The target is a transposase IS200-like domain-containing protein from Myroides: MNLNNKIYRSPSNRAQWWDYSNNGTYFITICTKDRINYFGTIQQEEIILSPLGHSVLKCWNNIPLYHPYVILDAFIIMPNHIHGILHINNSNTFNDNSTLKKECKVTSGSLGSIIRGFKVGVKKDAYTLNIPFFWQPRYHDHIIRTAESYIKIANYIIMNPITWKQDKFYNNL

The starting binder is a nanobody, numbered sequentially along its chain: QVQLQESGGGLVQAGGSLRLSCAASGNINSNSTMGWYRQAPGKEREFVAAIRGESNTLYADSVKGRFTISRDNAKNTVYLQMNSLKPEDTAVYYCASKALSYWGQGTQVTVSS

The predicted pose of the binder on its target:
């Protein structure tokens, strides 16, 4: 029952988004090979997705279907790269502490395997579309350790289409 | 595709309360994050609050203890309850779906002294 008119949630909620001992919040950047604008164009400060850009959106949104312990946060598709925030929360896969410790070894869906699956999905769709698409090798990840850092990074992601011409990945190819 | 429409803004005296609503049309992934942002005249747009899933919330320091974000998945709506309002809270408030940086048109909140 919603009691929000007279009762506020406790300040302890600030610890609540992540657990740095077993879970994590990650800022991810993945680029196309040679900064080729495979995913669309920026028009009027908005991304207009190409067919492969739509595949990127689909594959990203499907991550929790394959990795139920992942929670999606801010995400943007730029013409030649993506930025996203992923929360990894293993609590959805555990029933008790002793079982959780054993299954952490078995259910260790590393960030690498999550991103690899995403990249493979987009590559398969590119093949089906007859697009000669390549990712830049690897990806960039940064663990987000504070609420302040999260706010700054999430704001960066949301504002990226507006600031595209000043972006370090910008080109007009 | 998601479309967002804010409502509930207006003029209120300092110390007062307002409740903003953000109605979303289209299919919102329940595992996504929704947020509120605001922009005062001559300033950059700034984060106010976010809700992840059903109950994971985050607030800017300037609004902690005064503002509460919540969501009603049956109505496809996100709320911002704003209490103990100050003149510094005067701004256009925007609802955002973070997945594609999609924004509503904004609703004006004006807090008079």
């Amino acid at each position: 029952m919603n009691l929000n008119n007279k009762i506020y949630r406790s300040p302890s909620n600030r610890a609540q988004w992540w657990d740095y001992s077993n879970n994590g919040t990650y800022f991810i950047t993945i680029c196309t090979k040679d900064r080729i604008n495979y995913f669309g164009t920026i028009q009027q400060e908005e991304i207009i997705l190409s067919p492969l850009g739509h595949s990127v959106l689909k594959c990203w949104n499907n991550i929790p279907l394959y990795h139920p312990y992942v929670i999606l946060d801010a995400f943007i598709i730029m013409p030649n790269h993506i930025h996203g925030i992923l929360h990894i929360n293993n609590s959805n896969t555990f029933n008790d502490n002793s079982t959780l410790k054993k299954e952490c070894k078995v259910t260790s869906g590393s960030l690498g395997s999550i991103i690899r699956g995403f990249k493979v999905g987009v590559k398969k769709d590119a093949y089906t579309l007859n697009i000669p698409f390549f990712w830049q090798p690897r990806y960039h990840d940064h663990i987000i350790r504070t609420a302040e850092s999260y706010i700054k990074i999430a704001n960066y992601i949301i504002m990226n289409p507006i600031t595209w011409k000043q972006d370090k990945f910008y080109n007009n190819l | 595709q998601v479309q967002l429409q804010e409502s509930g803004g207006g003029l209120v005296q300092a110390g007062g309360s307002l409740r903003l609503s953000c109605a979303a049309s289209g299919n919102i992934n329940s595992n996504s994050t929704m947020g509120w942002y605001r922009q005062a005249p001559g300033k950059e747009r700034e984060f106010v609050a976010a809700i992840r899933g059903e109950s994971n919330t985050l607030y800017a320091d300037s609004v902690k203890g005064r503002f509460t974000i919540s969501r009603d998945n049956a109505k496809n709506t996100v709320y911002l309850q704003m209490n103990s309002l100050k003149p510094e809270d005067t701004a256009v408030y925007y609802c955002a779906s973070k997945a594609l940086s999609y924004w509503g048109q904004g609703t004006q909140v004006t807090v008079s002294s």

The site on the target combines strand residues Ile71 to Ile76 and His87, a helical face running from Ala147 to Ile162, and a patch around Trp17. The binder meets it with all three CDR loops and with framework residues Tyr37, Phe47 and Trp103. Every structure and effect described here comes from a prediction model, with no binding measurements behind it.

What happens with serine in place of Asn56 and methionine in place of Lys98? Asn56, in CDR2, only grazes target Gln16 and Trp17. Lys98, in CDR3, rests against target Ala74, hydrogen-bonds to Tyr150 and pairs its backbone with Phe75.

The candidate is predicted to bind better and becomes the working design. In a shifted pose, Ser56 lies against target Trp17, while Met98 keeps the Ala74 and Phe75 contacts and trades the Tyr150 bond for packing against Ala154. An uncharged chain may suit these nonpolar neighbours, though the two edits cannot be judged separately.

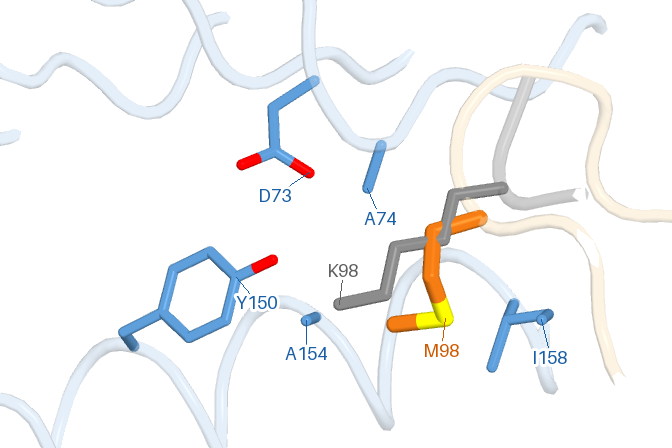
Methionine in place of Lys98 near target Asp73, Ala74, Tyr150, Ala154 and Ile158, with the old side chain gray, the new one orange and target residues blue. Dashes in these pictures mark polar contacts in a single prediction; the text goes by what most predictions agree on, which may be fewer bonds.

How does the binder respond to aspartate in place of Ser55, a CDR2 residue with no lasting target contact?

It is more likely to bind, by the model, and the edit is kept. Asp55 makes no lasting contact either. The pose moves, binder Asn31 and Thr33 gain backbone hydrogen bonds to target Leu72, and binder Ser56 leaves Trp17. Any benefit therefore seems indirect.

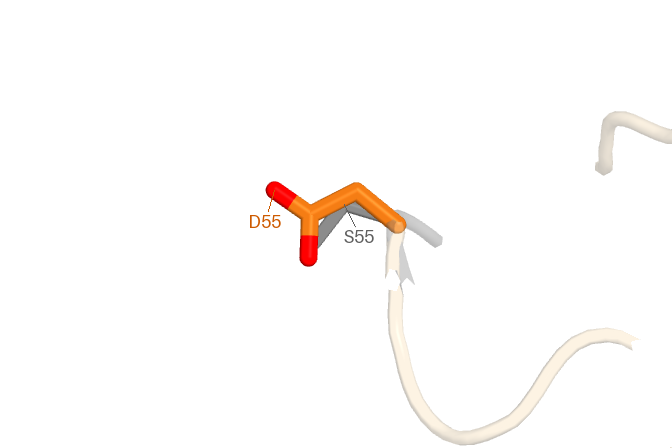
Aspartate in place of Ser55, with the old binder overlaid on the new pose and no target residue near enough to draw.

What about glycine in place of Ser101, a CDR3 residue that hydrogen-bonds to the backbone of target Phe75?

This edit is predicted to be damaging and is dropped. Gly101 only brushes Phe75, and some CDR1 hydrogen bonds to target Leu72 disappear. Losing serine's bond probably matters in this pose.

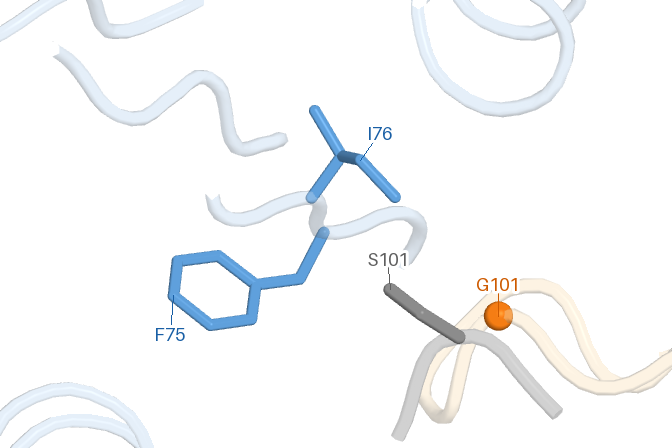
Glycine in place of Ser101, beside target Phe75 and Ile76.

What follows from serine in place of Ala99, which sits in CDR3 against target Leu72?

The edit is predicted to be advantageous and joins the working design. Ser99 has only a faint contact with target Phe75, but the binder repositions. CDR1 gives up its backbone pairing with Leu72, binder Leu100 pairs with the Phe75 backbone and meets Ile77, and binder Tyr37 reaches Asn155. The gain plausibly comes from this new seating.

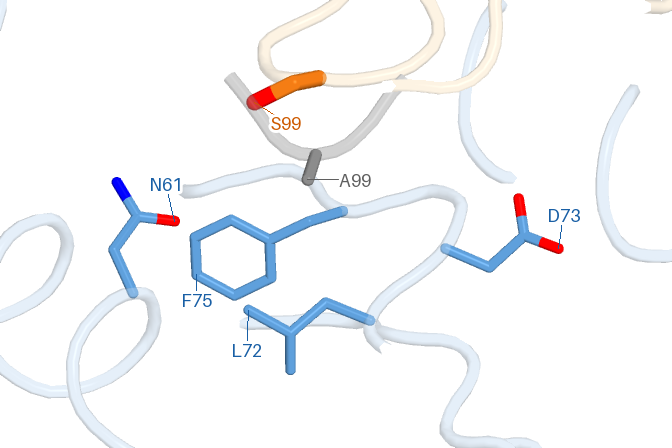
Serine in place of Ala99, with target Asn61, Leu72, Asp73 and Phe75.

How does CDR3 fare with leucine in place of Ser97 and tyrosine in place of Ser101? Ser97 skims target Ile158. Ser101 now hydrogen-bonds to the Ile158 backbone and touches Ile158 and Pro161.

The candidate is predicted to bind worse, so neither edit stays. Leu97 finds no steady partner, and Tyr101 leans on target Ile76. As the pose shifts, binder Arg52 loses its salt bridge to Asp73, and binder Leu100 loses its Phe75 backbone bond and Ile77 contact. The added bulk may displace the loop, but either edit could be responsible.

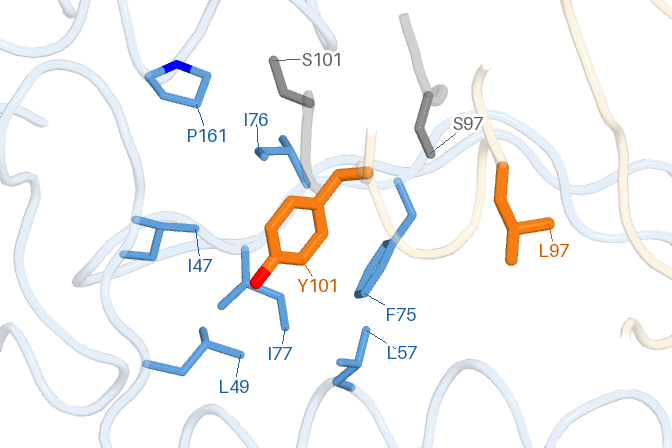
Leucine in place of Ser97 and tyrosine in place of Ser101, with target residues including Phe75, Ile76, Ile77 and Pro161.

What is the effect of asparagine in place of Thr33, histidine in place of Ser56 and isoleucine in place of Leu100? Thr33, in CDR1, hydrogen-bonds to target Asp73, and Ser56 touches Trp17. Leu100 contacts target Leu57, Phe75 and Ile77, with a backbone bond to Phe75.

By the model, this candidate is far less likely to bind, and it is discarded. Asn33 bonds to target Asp73 and Tyr150, but His56 has no steady contact and Ile100 retains only Leu57. Hydrogen bonds from binder Tyr37 and Ser101 to the helix also vanish. These losses may outweigh the extra bond, though no single edit can be blamed.

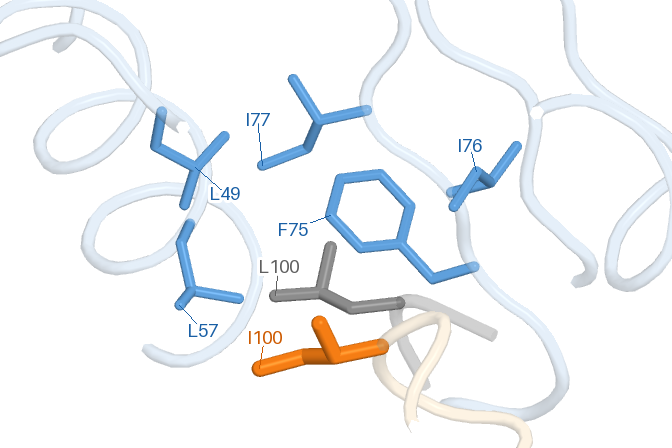
Isoleucine in place of Leu100, among target Leu49, Leu57, Phe75, Ile76 and Ile77.

What comes of glycine in place of Asn29, a CDR1 residue that makes no steady contact with the target?

The binder is predicted to bind worse, and the working design stands. Gly29 is also out of contact, yet the pose changes. Despite some new packing, hydrogen bonds from binder Thr33 to target Asp73 and from binder Arg52 to target His87 are lost. Altered loop flexibility is a possible cause.

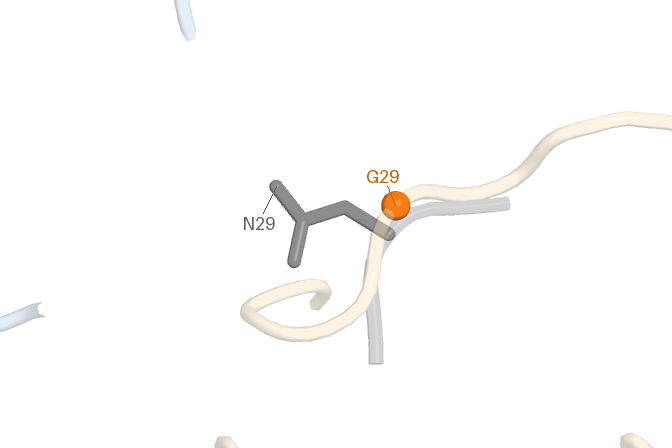
Glycine in place of Asn29, with the old binder overlaid on the new pose and no target residue within drawing range.

And glycine in place of Asn29 together with leucine in place of Met98 and glycine in place of Ser101? Asn29 has no steady partner, Met98 touches target Ala74 and pairs with the Phe75 backbone, and Ser101 engages Ile158 and Pro161.

The combination is predicted to be advantageous, and all three edits are carried forward. Leu98 keeps methionine's contacts and adds target Ile158. Gly29 remains free and Gly101 makes only glancing contacts, but binder Trp103 now bonds to the Ile158 backbone, as Ser101 did before. Binder Leu100 loosens its hold. Each glycine was unfavorable alone, so leucine's nonpolar fit is a tempting explanation, but it is never tested separately and the edits may depend on one another.

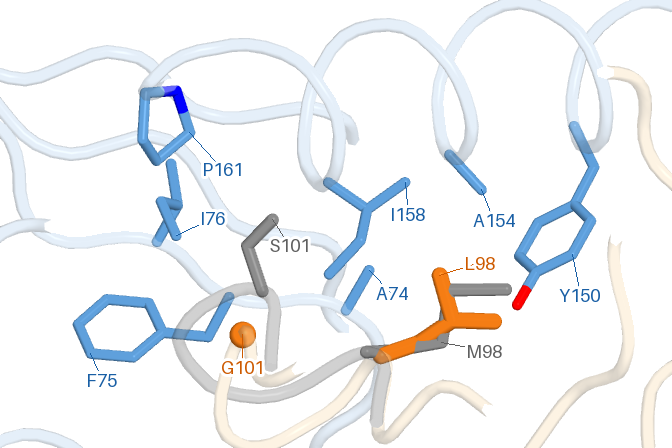
Leucine in place of Met98 and glycine in place of Ser101, with target residues including Ala74, Phe75, Ala154 and Ile158.

What does leucine in place of Ala50 do, given that this CDR2 alanine lies against target Trp17?

It is predicted to be tolerated, with no clear gain, and is not adopted. Leu50 leaves Trp17 and just reaches target Tyr150. Binder Tyr37 and Arg45 pick up target Met159, while binder Thr33 loses packing against Asp73. These changes may roughly cancel.

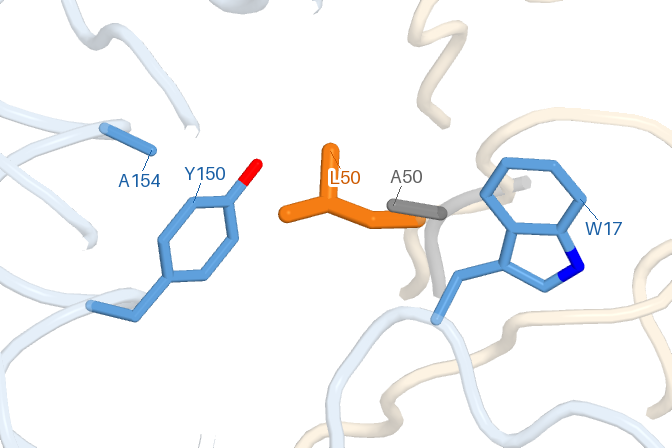
Leucine in place of Ala50, near target Trp17, Tyr150 and Ala154.

How does CDR2 take tyrosine in place of Arg52 and alanine in place of Ser56? Arg52 lies against target Trp17 and Ile71 and forms a salt bridge with Asp73. Ser56 is now only lightly in touch with Trp17.

The candidate is predicted to bind much worse and is set aside. Tyr52 keeps only Trp17, and Ala56 has no steady contact. The pose shifts, and binder Leu98 and Trp103 lose interactions with target Ile158. The missing salt bridge is a suspect, although this pair cannot establish that.

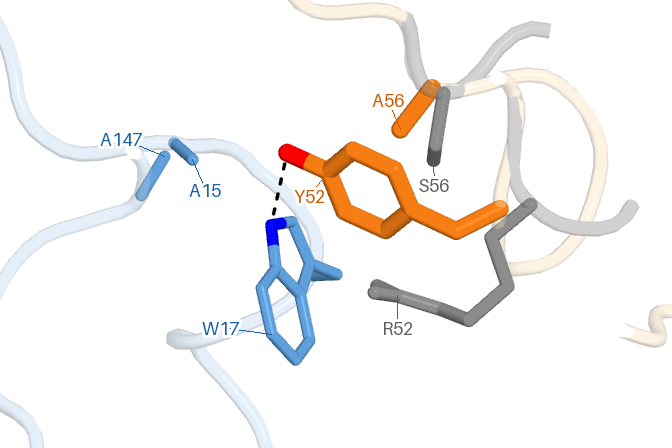
Tyrosine in place of Arg52 and alanine in place of Ser56, with the old binder overlaid on the new pose, near target Ala15, Trp17 and Ala147.

What if the only edit is tyrosine in place of Arg52, the partner of target Trp17, Ile71 and Asp73?

Alone, it is predicted to be severely damaging, so arginine stays. Tyr52 ends up against target Ala147 and Ile151, and the displaced binder loses the bonds from its Leu98 and Trp103 to the target backbone. Arginine probably anchors the pose by combining a long chain for packing with a positive charge for Asp73, which tyrosine lacks.

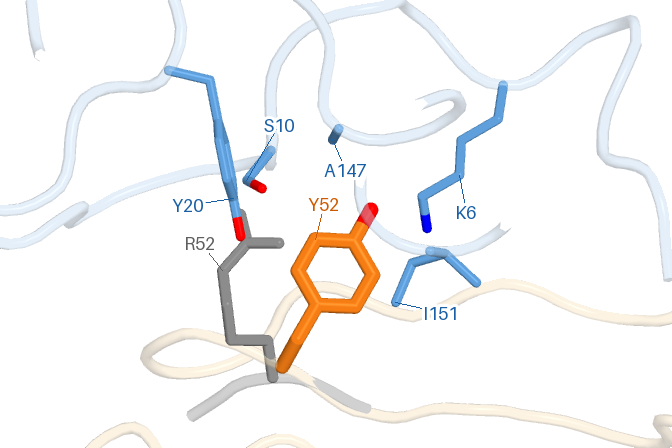
Tyrosine in place of Arg52, with the old binder overlaid on the new pose and target residues including Tyr20, Ala147 and Ile151.

What results from alanine in place of Ser56 and alanine in place of Leu100? At this point they only skim target Trp17 and Phe75, respectively.

The candidate is about as likely to bind, by the model, and the working design is retained. Ala56 settles against Trp17, and Ala100 still skims Phe75. Neither original side chain appears essential in this pose.

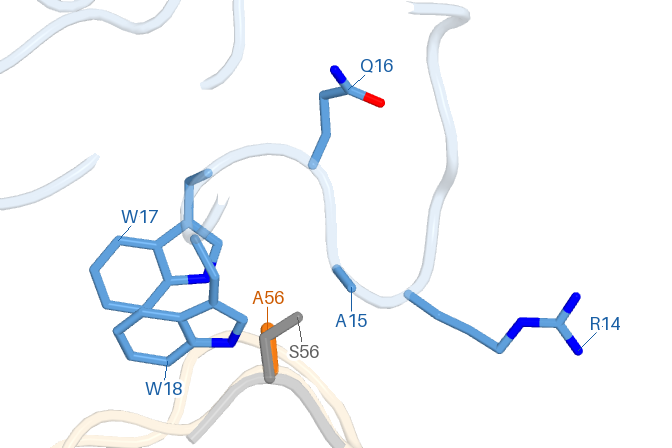
Alanine in place of Ser56, beside target Arg14 through Trp18.

What happens with arginine in place of Glu54, a CDR2 residue without a steady target partner?

The charge reversal is predicted to be neutral and is not kept. Arg54 finds no partner either, and the other contacts hold, suggesting that the target hardly senses charge here.

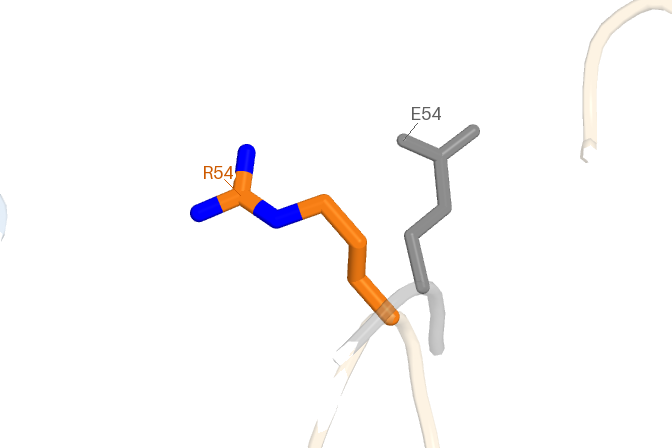
Arginine in place of Glu54, with no target residue close enough to show.

How about phenylalanine in place of Ile51, a CDR2 residue that grazes target Trp17?

The binder becomes less likely to bind, by the model, and the edit is rejected. Phe51 has no steady target contact. In the shifted pose, binder Arg52 moves from Trp17 to Tyr150, and binder Leu98 and Trp103 lose interactions with Ile158. The larger ring may disturb how the loop presents its neighbouring arginine.

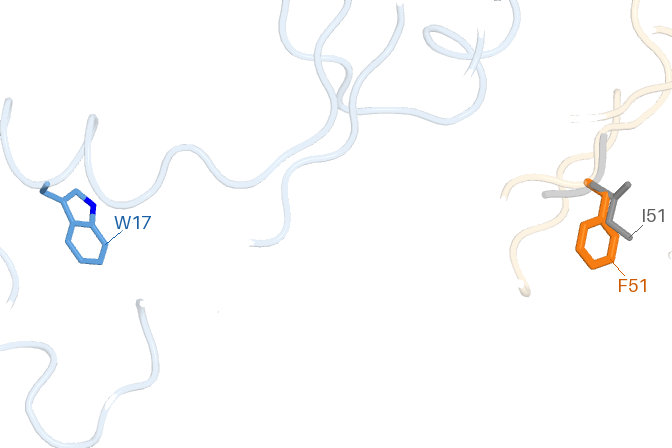
Phenylalanine in place of Ile51, with target Trp17.

What is the result of alanine in place of Glu54, alanine in place of Ser99 and glutamine in place of Gly101? Glu54 has no steady contact. Ser99 brushes target Asp73, Ala74 and Phe75, and Gly101 brushes Phe75, Ile76 and Ile158.

This candidate is predicted to bind far worse and goes no further. Ala54 stays free, Ala99 returns to target Leu72, and Gln101 meets Ile76. CDR1 pairs with Leu72 again, while binder Tyr37 leaves Asn155 and binder Arg52 leaves Trp17. This resembles the earlier seating with Ala99, which hints at that edit without isolating it.

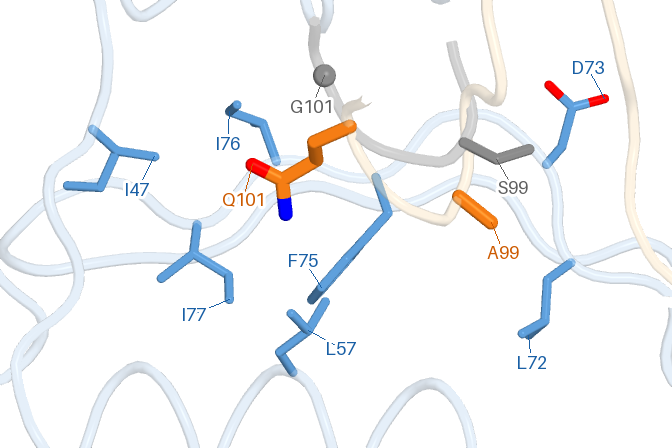
Alanine in place of Ser99 and glutamine in place of Gly101, with target residues including Leu72, Asp73, Phe75 and Ile76.

What about glutamine in place of Thr57, phenylalanine in place of Tyr59 and valine in place of Ser99? In CDR2, Thr57 lightly touches target Gln16 and Trp17, and Tyr59 has no steady partner. Ser99 skims target Asp73 to Phe75.

The set is predicted to be tolerated but offers no advantage, so it is left out. Gln57 and Val99 remain in light contact and Phe59 stays free. Binder Leu100 regains its Phe75 backbone bond and Ile77 contact. The hydroxyl at position 99 seems dispensable, at least in this combination.

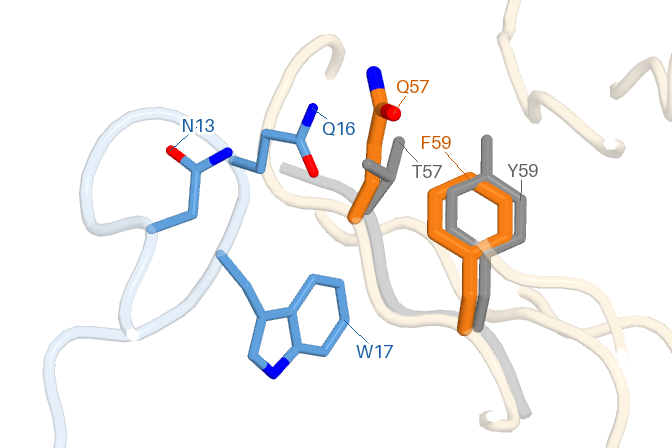
Glutamine in place of Thr57 and phenylalanine in place of Tyr59, near target Asn13, Gln16 and Trp17.

How does the binder fare with arginine in place of Leu58, a CDR2 residue nestled against target Trp17, Tyr150 and Ile151?

The edit is predicted to be highly damaging and is not retained. Arg58 holds only Ile151. The pose moves, binder Thr33 switches from Asp73 to Tyr150, and binder Leu98 leaves Ala74. A charged side chain is probably a poor match for this hydrophobic cluster.

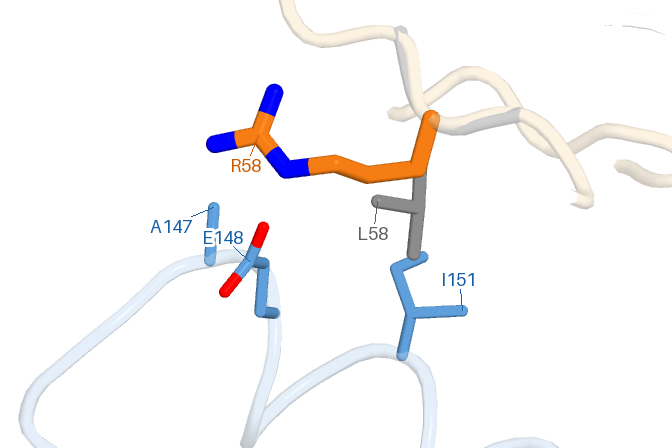
Arginine in place of Leu58, with the old binder overlaid on the new pose, beside target Ala147, Glu148 and Ile151.

The best design overall is the working design carrying Gly29, Asp55, Ser56, Leu98, Ser99 and Gly101. It is predicted to bind far better than the starting nanobody, with a confidently modelled interface: QVQLQESGGGLVQAGGSLRLSCAASGNIGSNSTMGWYRQAPGKEREFVAAIRGEDSTLYADSVKGRFTISRDNAKNTVYLQMNSLKPEDTAVYYCASLSLGYWGQGTQVTVSS

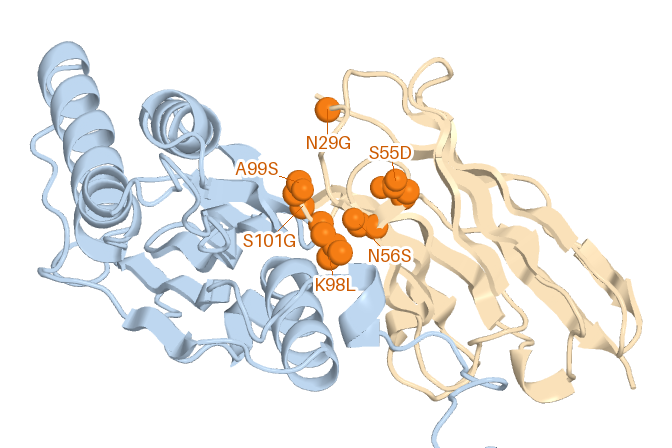
The whole final complex, with the target pale blue, the binder pale orange and side chains that differ from the start as orange spheres.

Against this target, the predictions favor two CDR2 anchors: arginine at binder position 52, spanning target Trp17, Ile71 and Asp73, and a hydrophobic residue such as leucine at 58, against Trp17, Tyr150 and Ile151. The preferred design also has Thr33 hydrogen-bonded to target Asp73, and a nonpolar side chain at 98 that touches Ala74 and Ile158 while its backbone pairs with Phe75. Binder framework residues Tyr37, Phe47 and Trp103 cover the target helix from Ile151 to Ile162, though their importance is untested.

Away from those anchors, the predictions favor aspartate at binder position 55 and serine over alanine at 99, apparently for their effect on the pose. They leave latitude at 50 and 54 and, in the combinations tried, for alanine at 56 and 100. They argue against tyrosine at 52, arginine at 58, phenylalanine at 51 and, less certainly, larger side chains at 101. Glycine at 29 or 101 is favored only with both present alongside Leu98.